An exposed phenylalanine sat at one end of a largely helical patch on ribulose-phosphate 3-epimerase from the Parcubacteria group, the target for a 64-residue minibinder. All structures and binding outcomes here were computed, and none was measured.

Target sequence, possibly a single domain: MIKIVPSIIPENFNELKDKMDIVNDFVEVVQIDISDGEFAESVTWPYNEGEELPGRLLPYKDFLEIEVDLFVVNPEEIAEAWVKAGAKSVVLHLETIEDPSFVMARLNLQNAKIGLSINPSSKNEILYEWIPEADFVQFMGNDKVGFSGVKLDPNVYDKVRELRKDFPVLEIAVDIGVNFETAPKLVKSGATKLISGTAIFESKNIEEAIKKLGLESF

Starting binder: DRDREILERIVRLARAAARIARLAASTRPDEDREELYDLLDQIVDEIIRRIREVRRRSRRRRRR

Computed backbone of the complex, before any changes:
């Protein structure tokens, strides 16, 4: 069963709210990209609105499972706060953390789901030690993180396949470059979670786009 | 099932405890280890709580 997760890159809270409302009836999980402008070039809500932590997410935590993707230089300082603010899942980019032991322990204590992400240029082997304490791995589809519409790096198919070979039951997610052409190839390589923005939000029919990405119409 | 989920969480917490203990052991004696000790204490308490939960559920099934 393939999990389709809409990805939202919020310029402001109203955009975030509108996009969550659009997909709420069709998905159980949404991923929200949080970027401070230092790890990735883009800056998102809440940083671009001057908010430190988002009290505004609390009303939504009972309607959707909120997954935050932390494109920030010091994720260990804020990850727990996002969980307390309503996030159920946190994605940690291993390129930003020298030693994830502490932050992962604290997230596990809060019964939060942990995703471990690497860029295409990072070797899979940096994940292996940490996978037993995580809920899923997320491969970024391109080193240009934090932007929409970026093309999937073809190396990702092999990275997914290699990781699946070593971890037969692991949830493997891919973000960036996920569309109707790449989704079947990613699933064939071993992906089980597809994170997609433009293929969903720019479609004429949101529900049909989600089903098509999940290969349900085949 | 629910029992398997509880047991899997215990395994994950035990792995976390081992890592935090190693980090504390590699921290120099003149550095503050108290945050690491506090975290270890919390992890162990959570493991105990979850062990008690799964044992209670097991006893209920045997009675039924």

The binder's first helix lay across the target's Ala105, Asn108 and an acidic stretch of Glu129, Glu133 and Asp135. Its second helix covered the target's Phe102 and Leu109. Each design was made from the best so far, called the reference, and compared with it. Mutated positions, and all residues numbered up to 64, belong to the binder; higher numbers belong to the target.

Arg12 to Lys with Leu23 to Lys appeared to boost predicted binding, and this design became the reference. Both lie on the first helix. Lys12 kept the salt bridge to the target's Asp135. Where Leu23 had only grazed Asp99, Lys23 formed a salt bridge and also lay against Phe102. Lysine plausibly suits this spot by offering both a charged tip and a greasy stem.

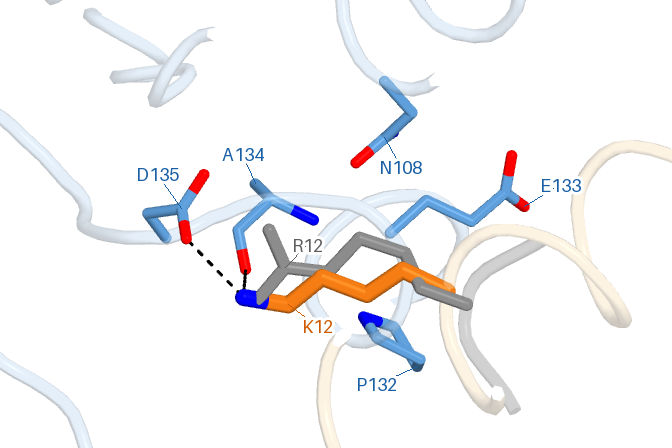
Arg12 to Lys near the target's Glu133 and Asp135, with the old side chain gray, the new one orange and target residues blue. Dashes in these pictures mark polar contacts in a single prediction; some don't hold up in repeat predictions, and the text doesn't count them.

Predicted affinity following Arg19 to Gln and Leu39 to Ala turned out far lower. Arg19 had paired with the target's Glu129 and Glu133, and Leu39, on the second helix, had rested on Phe102. The variant could not be placed reliably. Lost hydrophobic cover may have mattered, but the two effects could not be separated.

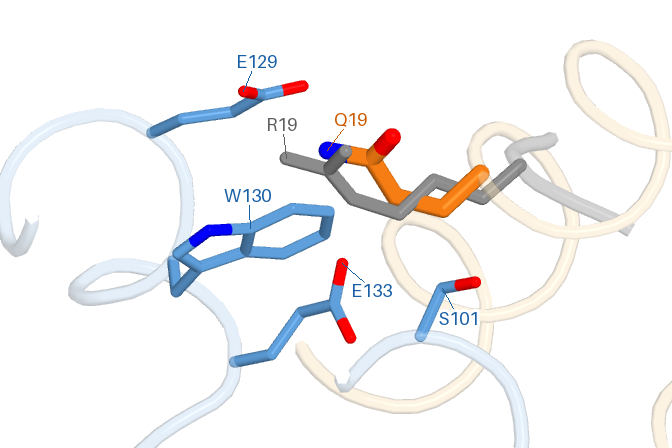
Arg19 to Gln near the target's Glu129, Trp130 and Glu133.

With Ala16 to Leu and Arg19 to Phe in place, the binder badly underperformed the reference in the prediction. No dependable complex emerged. Ala16 had fitted against the target's Ala105, where leucine may be too bulky, and phenylalanine offered no polar partner for the nearby glutamates.

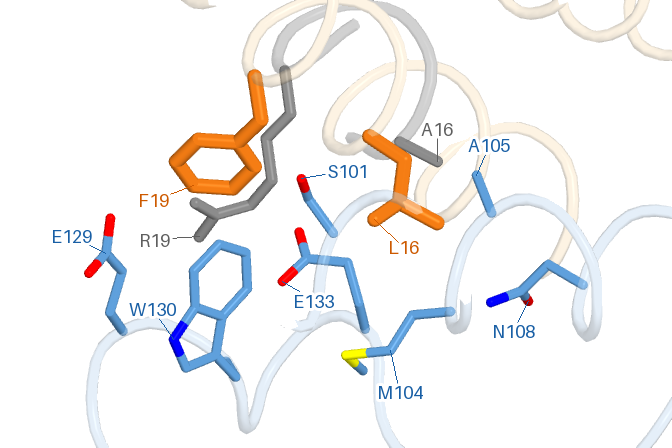
Arg19 to Phe and Ala16 to Leu near the target's Ala105, Glu129 and Glu133.

Per the calculations, Arg9 to Gln, Leu39 to Trp and Arg50 to His severely compromised binding. Gln9 still hydrogen-bonded to the target's Asn108 but gave up Asn111 and Asp135, while His50 kept a bond to Asn111. Trp39 spread from Phe102 onto Ala105, Arg106 and Leu109, yet Ala16 left Ala105 and Glu35 lost its salt bridge to Arg106. The large ring may have pried the surfaces apart.

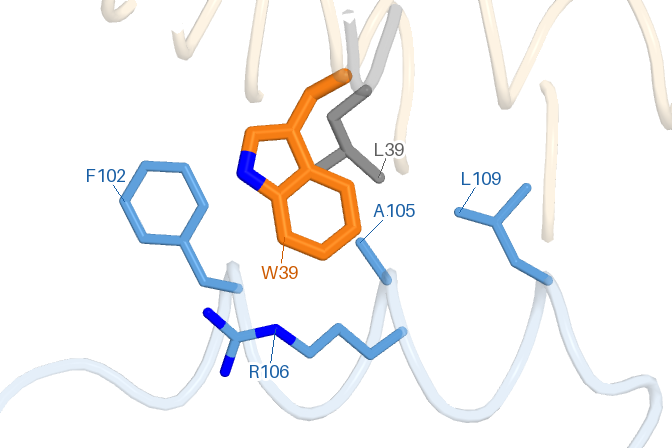
Leu39 to Trp near the target's Phe102, Ala105, Arg106 and Leu109.

Modelled affinity after Arg9 to Tyr and Leu13 to Lys came out much lower, with no trustworthy binding mode. Arg9 had made polar contacts with the target's Asn108, Asn111 and Asp135. Leu13 had nestled against Asn108 and Leu109, probably an awkward place for a charge.

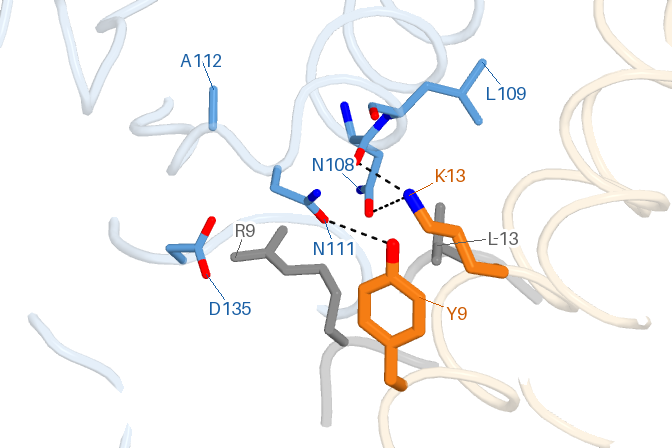
Arg9 to Tyr and Leu13 to Lys near the target's Asn108, Leu109 and Asn111.

Carrying Lys12 to Asn and Lys23 to Tyr, the binder was predicted to fall far short of the reference. The shorter Asn12 hardly reached the target, and Tyr23 retained only the contact with Phe102. The salt bridges to Asp135 and Asp99 both vanished, a likely cause of the drop.

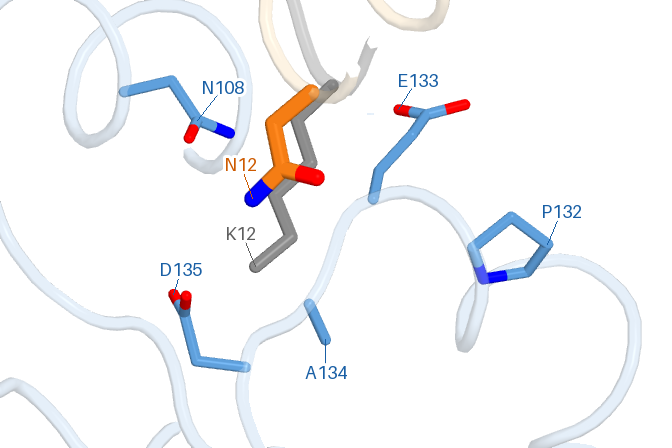
Lys12 to Asn near the target's Glu133 and Asp135.

Arg15 to Ala with Gln42 to Glu appeared to strengthen computed binding, and both were carried forward. Ala15 touched the target's Pro132 and Glu133 as arginine had, and Glu42, on the second helix, stayed against Leu109. Arg9 regained packing on Asn111, but the contacts did little to explain the gain.

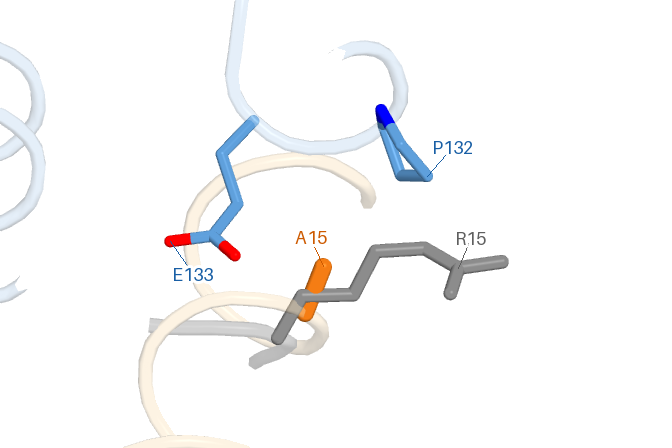
Arg15 to Ala near the target's Pro132 and Glu133.

Predicted affinity following Arg9 to His, Ala16 to Ser and Arg19 to Asn turned out higher, making this the new reference. Ser16 kept alanine's contact with the target's Ala105 and added hydrogen bonds to Asn108 and Glu133. Asn19 traded arginine's salt bridges for a hydrogen bond to Glu133, still touching Trp130. His9 lost Asp135 but bonded to the Asn108 backbone. Ile20 settled onto Ser101 and Ala105, and Lys12 reached the Ala112 backbone. Together, the compact polar side chains may have allowed a closer fit.

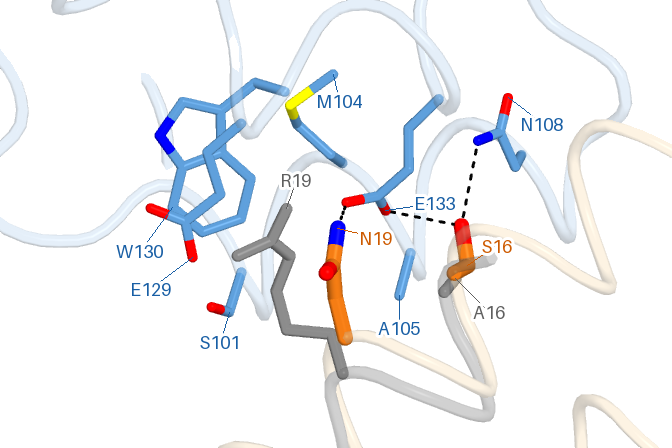
Arg19 to Asn and Ala16 to Ser near the target's Ala105, Asn108, Trp130 and Glu133.

With Glu8 to His, Leu13 to Lys and Glu46 to Ser, the modelled binder greatly underperformed the reference. Position 8 made no lasting contact either way. Lys13 left the target's Leu109 and hydrogen-bonded to Asn108 and Ala112, while His9 lost its backbone bond. Ser46 only brushed Leu109, where glutamate had packed, so that leucine lost cover from both helices.

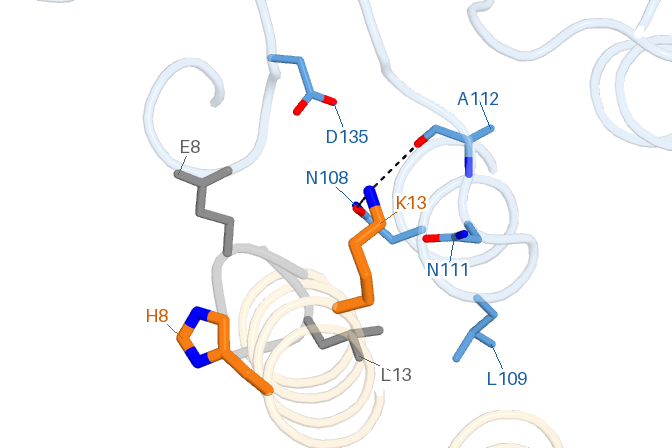
Leu13 to Lys and Glu8 to His, with the target's Asn108, Leu109, Asn111 and Ala112.

Per the prediction, Ile20 to Val with Ile43 to Leu was roughly neutral, and the reference stayed. The shorter Val20 drew back from the target's Ser101 and Ala105, while Leu43 kept Leu109 and also reached Ala105. One change may have offset the other.

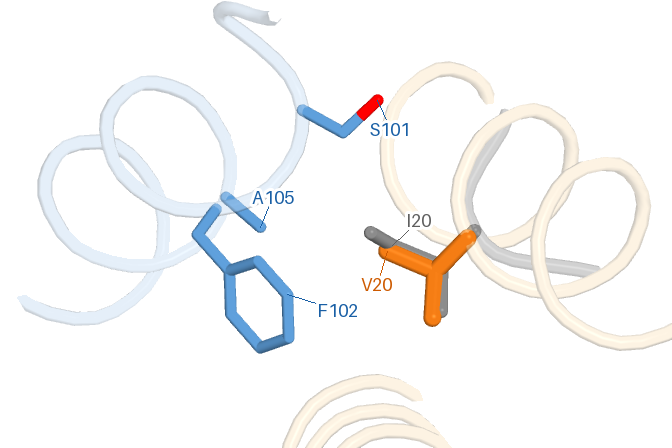
Ile20 to Val near the target's Ser101 and Ala105.

Computed affinity following Leu13 to Lys and Asp32 to Glu was far lower. Loop residue 32 had no stable target contact before or after, which pointed to Lys13. It exchanged leucine's packing for hydrogen bonds to the target's Asn108 and Asn111, and His9 again lost its bond.

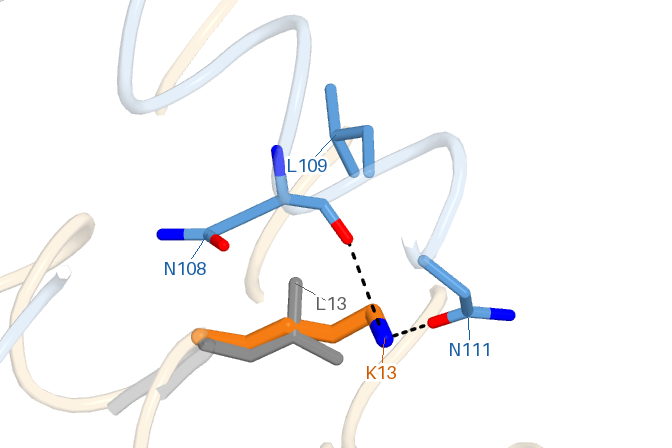
Leu13 to Lys near the target's Asn108, Leu109 and Asn111.

With Lys12 to Glu, Ala15 to Glu and Lys23 to Arg in place, the binder was expected to trail the reference by a wide margin. Arg23 preserved the salt bridge to the target's Asp99, though not the Phe102 contact. Glu12 put a negative charge beside Asp135, its former partner, and Glu15 put another against Glu133. Repulsion was the likely problem.

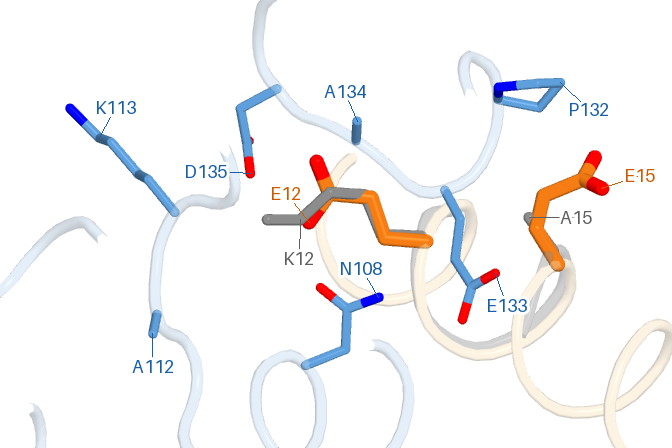
Lys12 to Glu and Ala15 to Glu near the target's Pro132, Glu133 and Asp135.

Leu13 to Lys with Asp45 to Glu appeared to sharply compromise predicted binding. Position 45, on the second helix, stayed clear of the target. Lys13 again abandoned Leu109 for polar contacts and His9 lost its bond, losses that a new salt bridge from Arg22 to the target's Glu129 did not seem to repay.

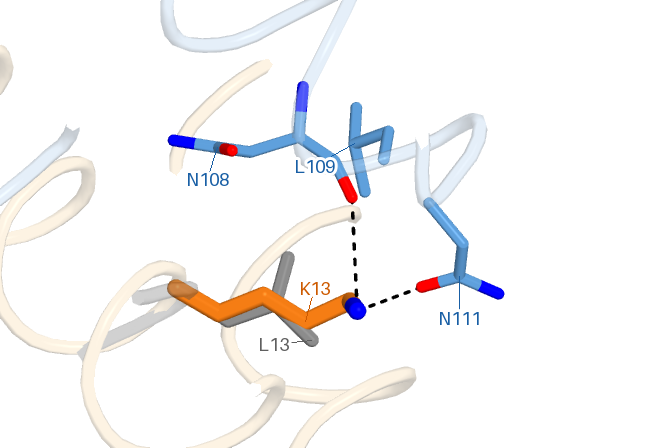
Leu13 to Lys beside the target's Asn108, Leu109 and Asn111.

Modelled affinity after His9 to Val and Ala15 to Pro turned out much lower. Val9 lost the hydrogen bond to the target's Asn108 and scarcely met Asn111. Pro15 still touched Pro132 and Glu133, but Ser16, Asn19 and Lys23 all lost packing contacts, consistent with proline distorting the helix.

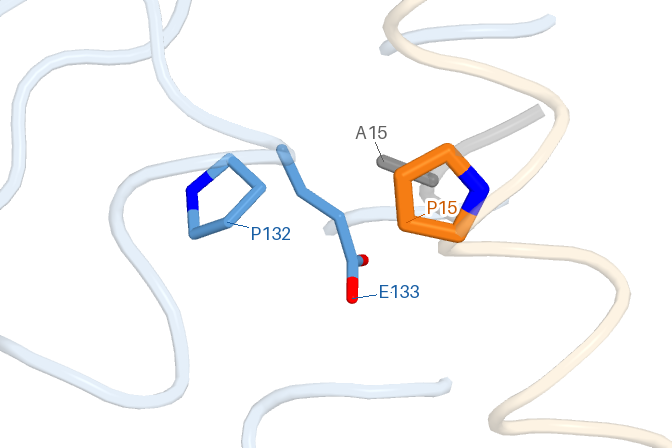
Ala15 to Pro near the target's Pro132 and Glu133.

Bearing Leu36 to Lys and Ile43 to Glu, the binder far underperformed the reference in the calculations, and its position on the target became uncertain. These second-helix residues had covered the target's Phe102 and Leu109, respectively, and charges were probably poor substitutes on such hydrophobic ground.

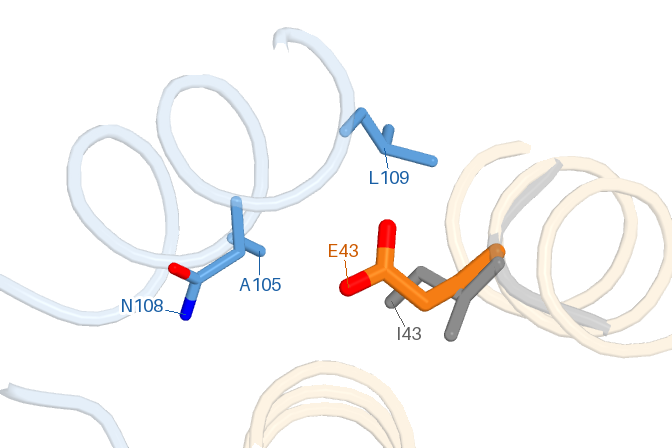
Ile43 to Glu, overlaid on the earlier pose, near the target's Ala105 and Leu109.

Per the modelling, Lys12 to Phe, Leu13 to Tyr and Ala15 to Val greatly weakened binding, leaving no convincing pose. Phenylalanine could not replace the salt bridge to the target's Asp135. Tyrosine may have crowded Asn108 and Leu109, and valine favors a helix less than alanine does.

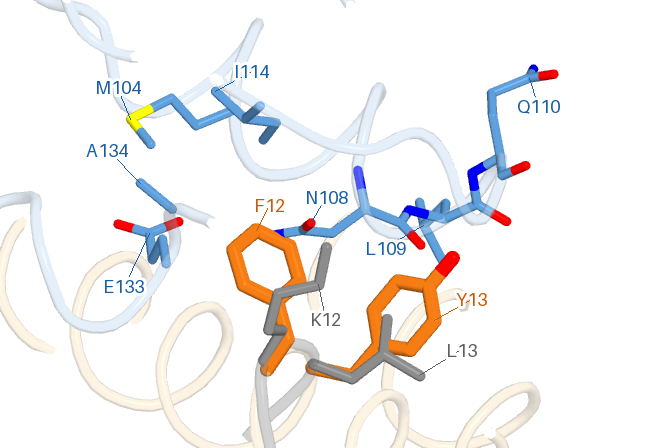
Lys12 to Phe and Leu13 to Tyr, overlaid on the earlier pose, near the target's Asn108, Leu109 and Glu133.

Predicted affinity following His9 to Arg, Asn19 to Gln and Pro29 to Ser was about unchanged, so the reference stood. Arg9 hydrogen-bonded to the target's Asn108 and Asn111 and took over the Ala112 bond from Lys12. Gln19 shifted its hydrogen bond from Glu133 to Glu129, and loop residue 29 stayed out of the interface. Glutamine at 19 was thus tolerated here, hinting that Leu39 to Ala had contributed to the earlier loss.

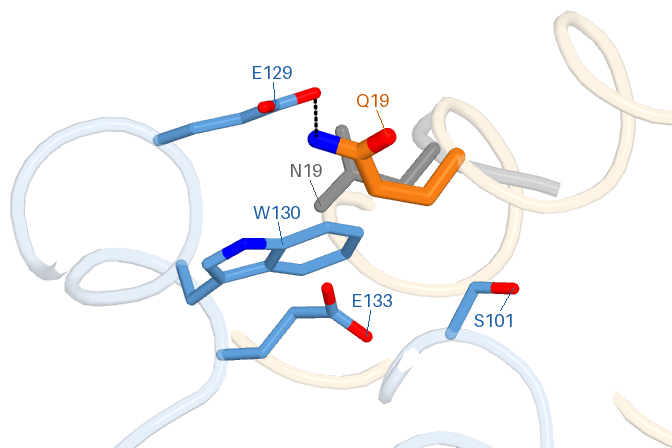
Asn19 to Gln near the target's Glu129, Trp130 and Glu133.

The best design carried Arg9 to His, Arg12 to Lys, Arg15 to Ala, Ala16 to Ser, Arg19 to Asn, Leu23 to Lys and Gln42 to Glu. It was predicted to bind far better than the start, with a confidently modelled interface.

Final binder: DRDREILEHIVKLAASAANIARKAASTRPDEDREELYDLLDEIVDEIIRRIREVRRRSRRRRRR

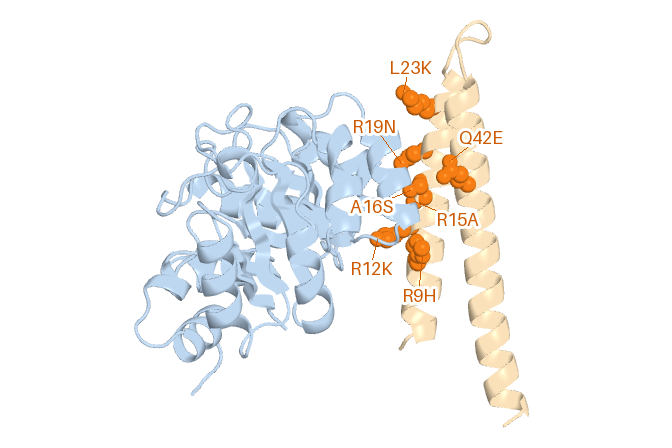
The final complex, with the target pale blue, the binder pale orange and side chains that differ from the start as orange spheres.

Overall, the predictions favored aliphatic side chains at binder positions 13, 36, 39 and 43 over the target's Phe102 and Leu109, flanked by lysines at 12 and 23 for Asp135 and Asp99. They also favored alanine at 15, serine at 16 against Ala105, Asn108 and Glu133, an amide at 19 beside Trp130, and histidine or arginine at 9 bonding to Asn108. Most of these preferences were inferred from combined mutations. The clearest thing to avoid was lysine at 13. Other likely liabilities were charges at 36 and 43, acids at 12 and 15, proline within the first helix, and extra bulk at 13, 16 or 39.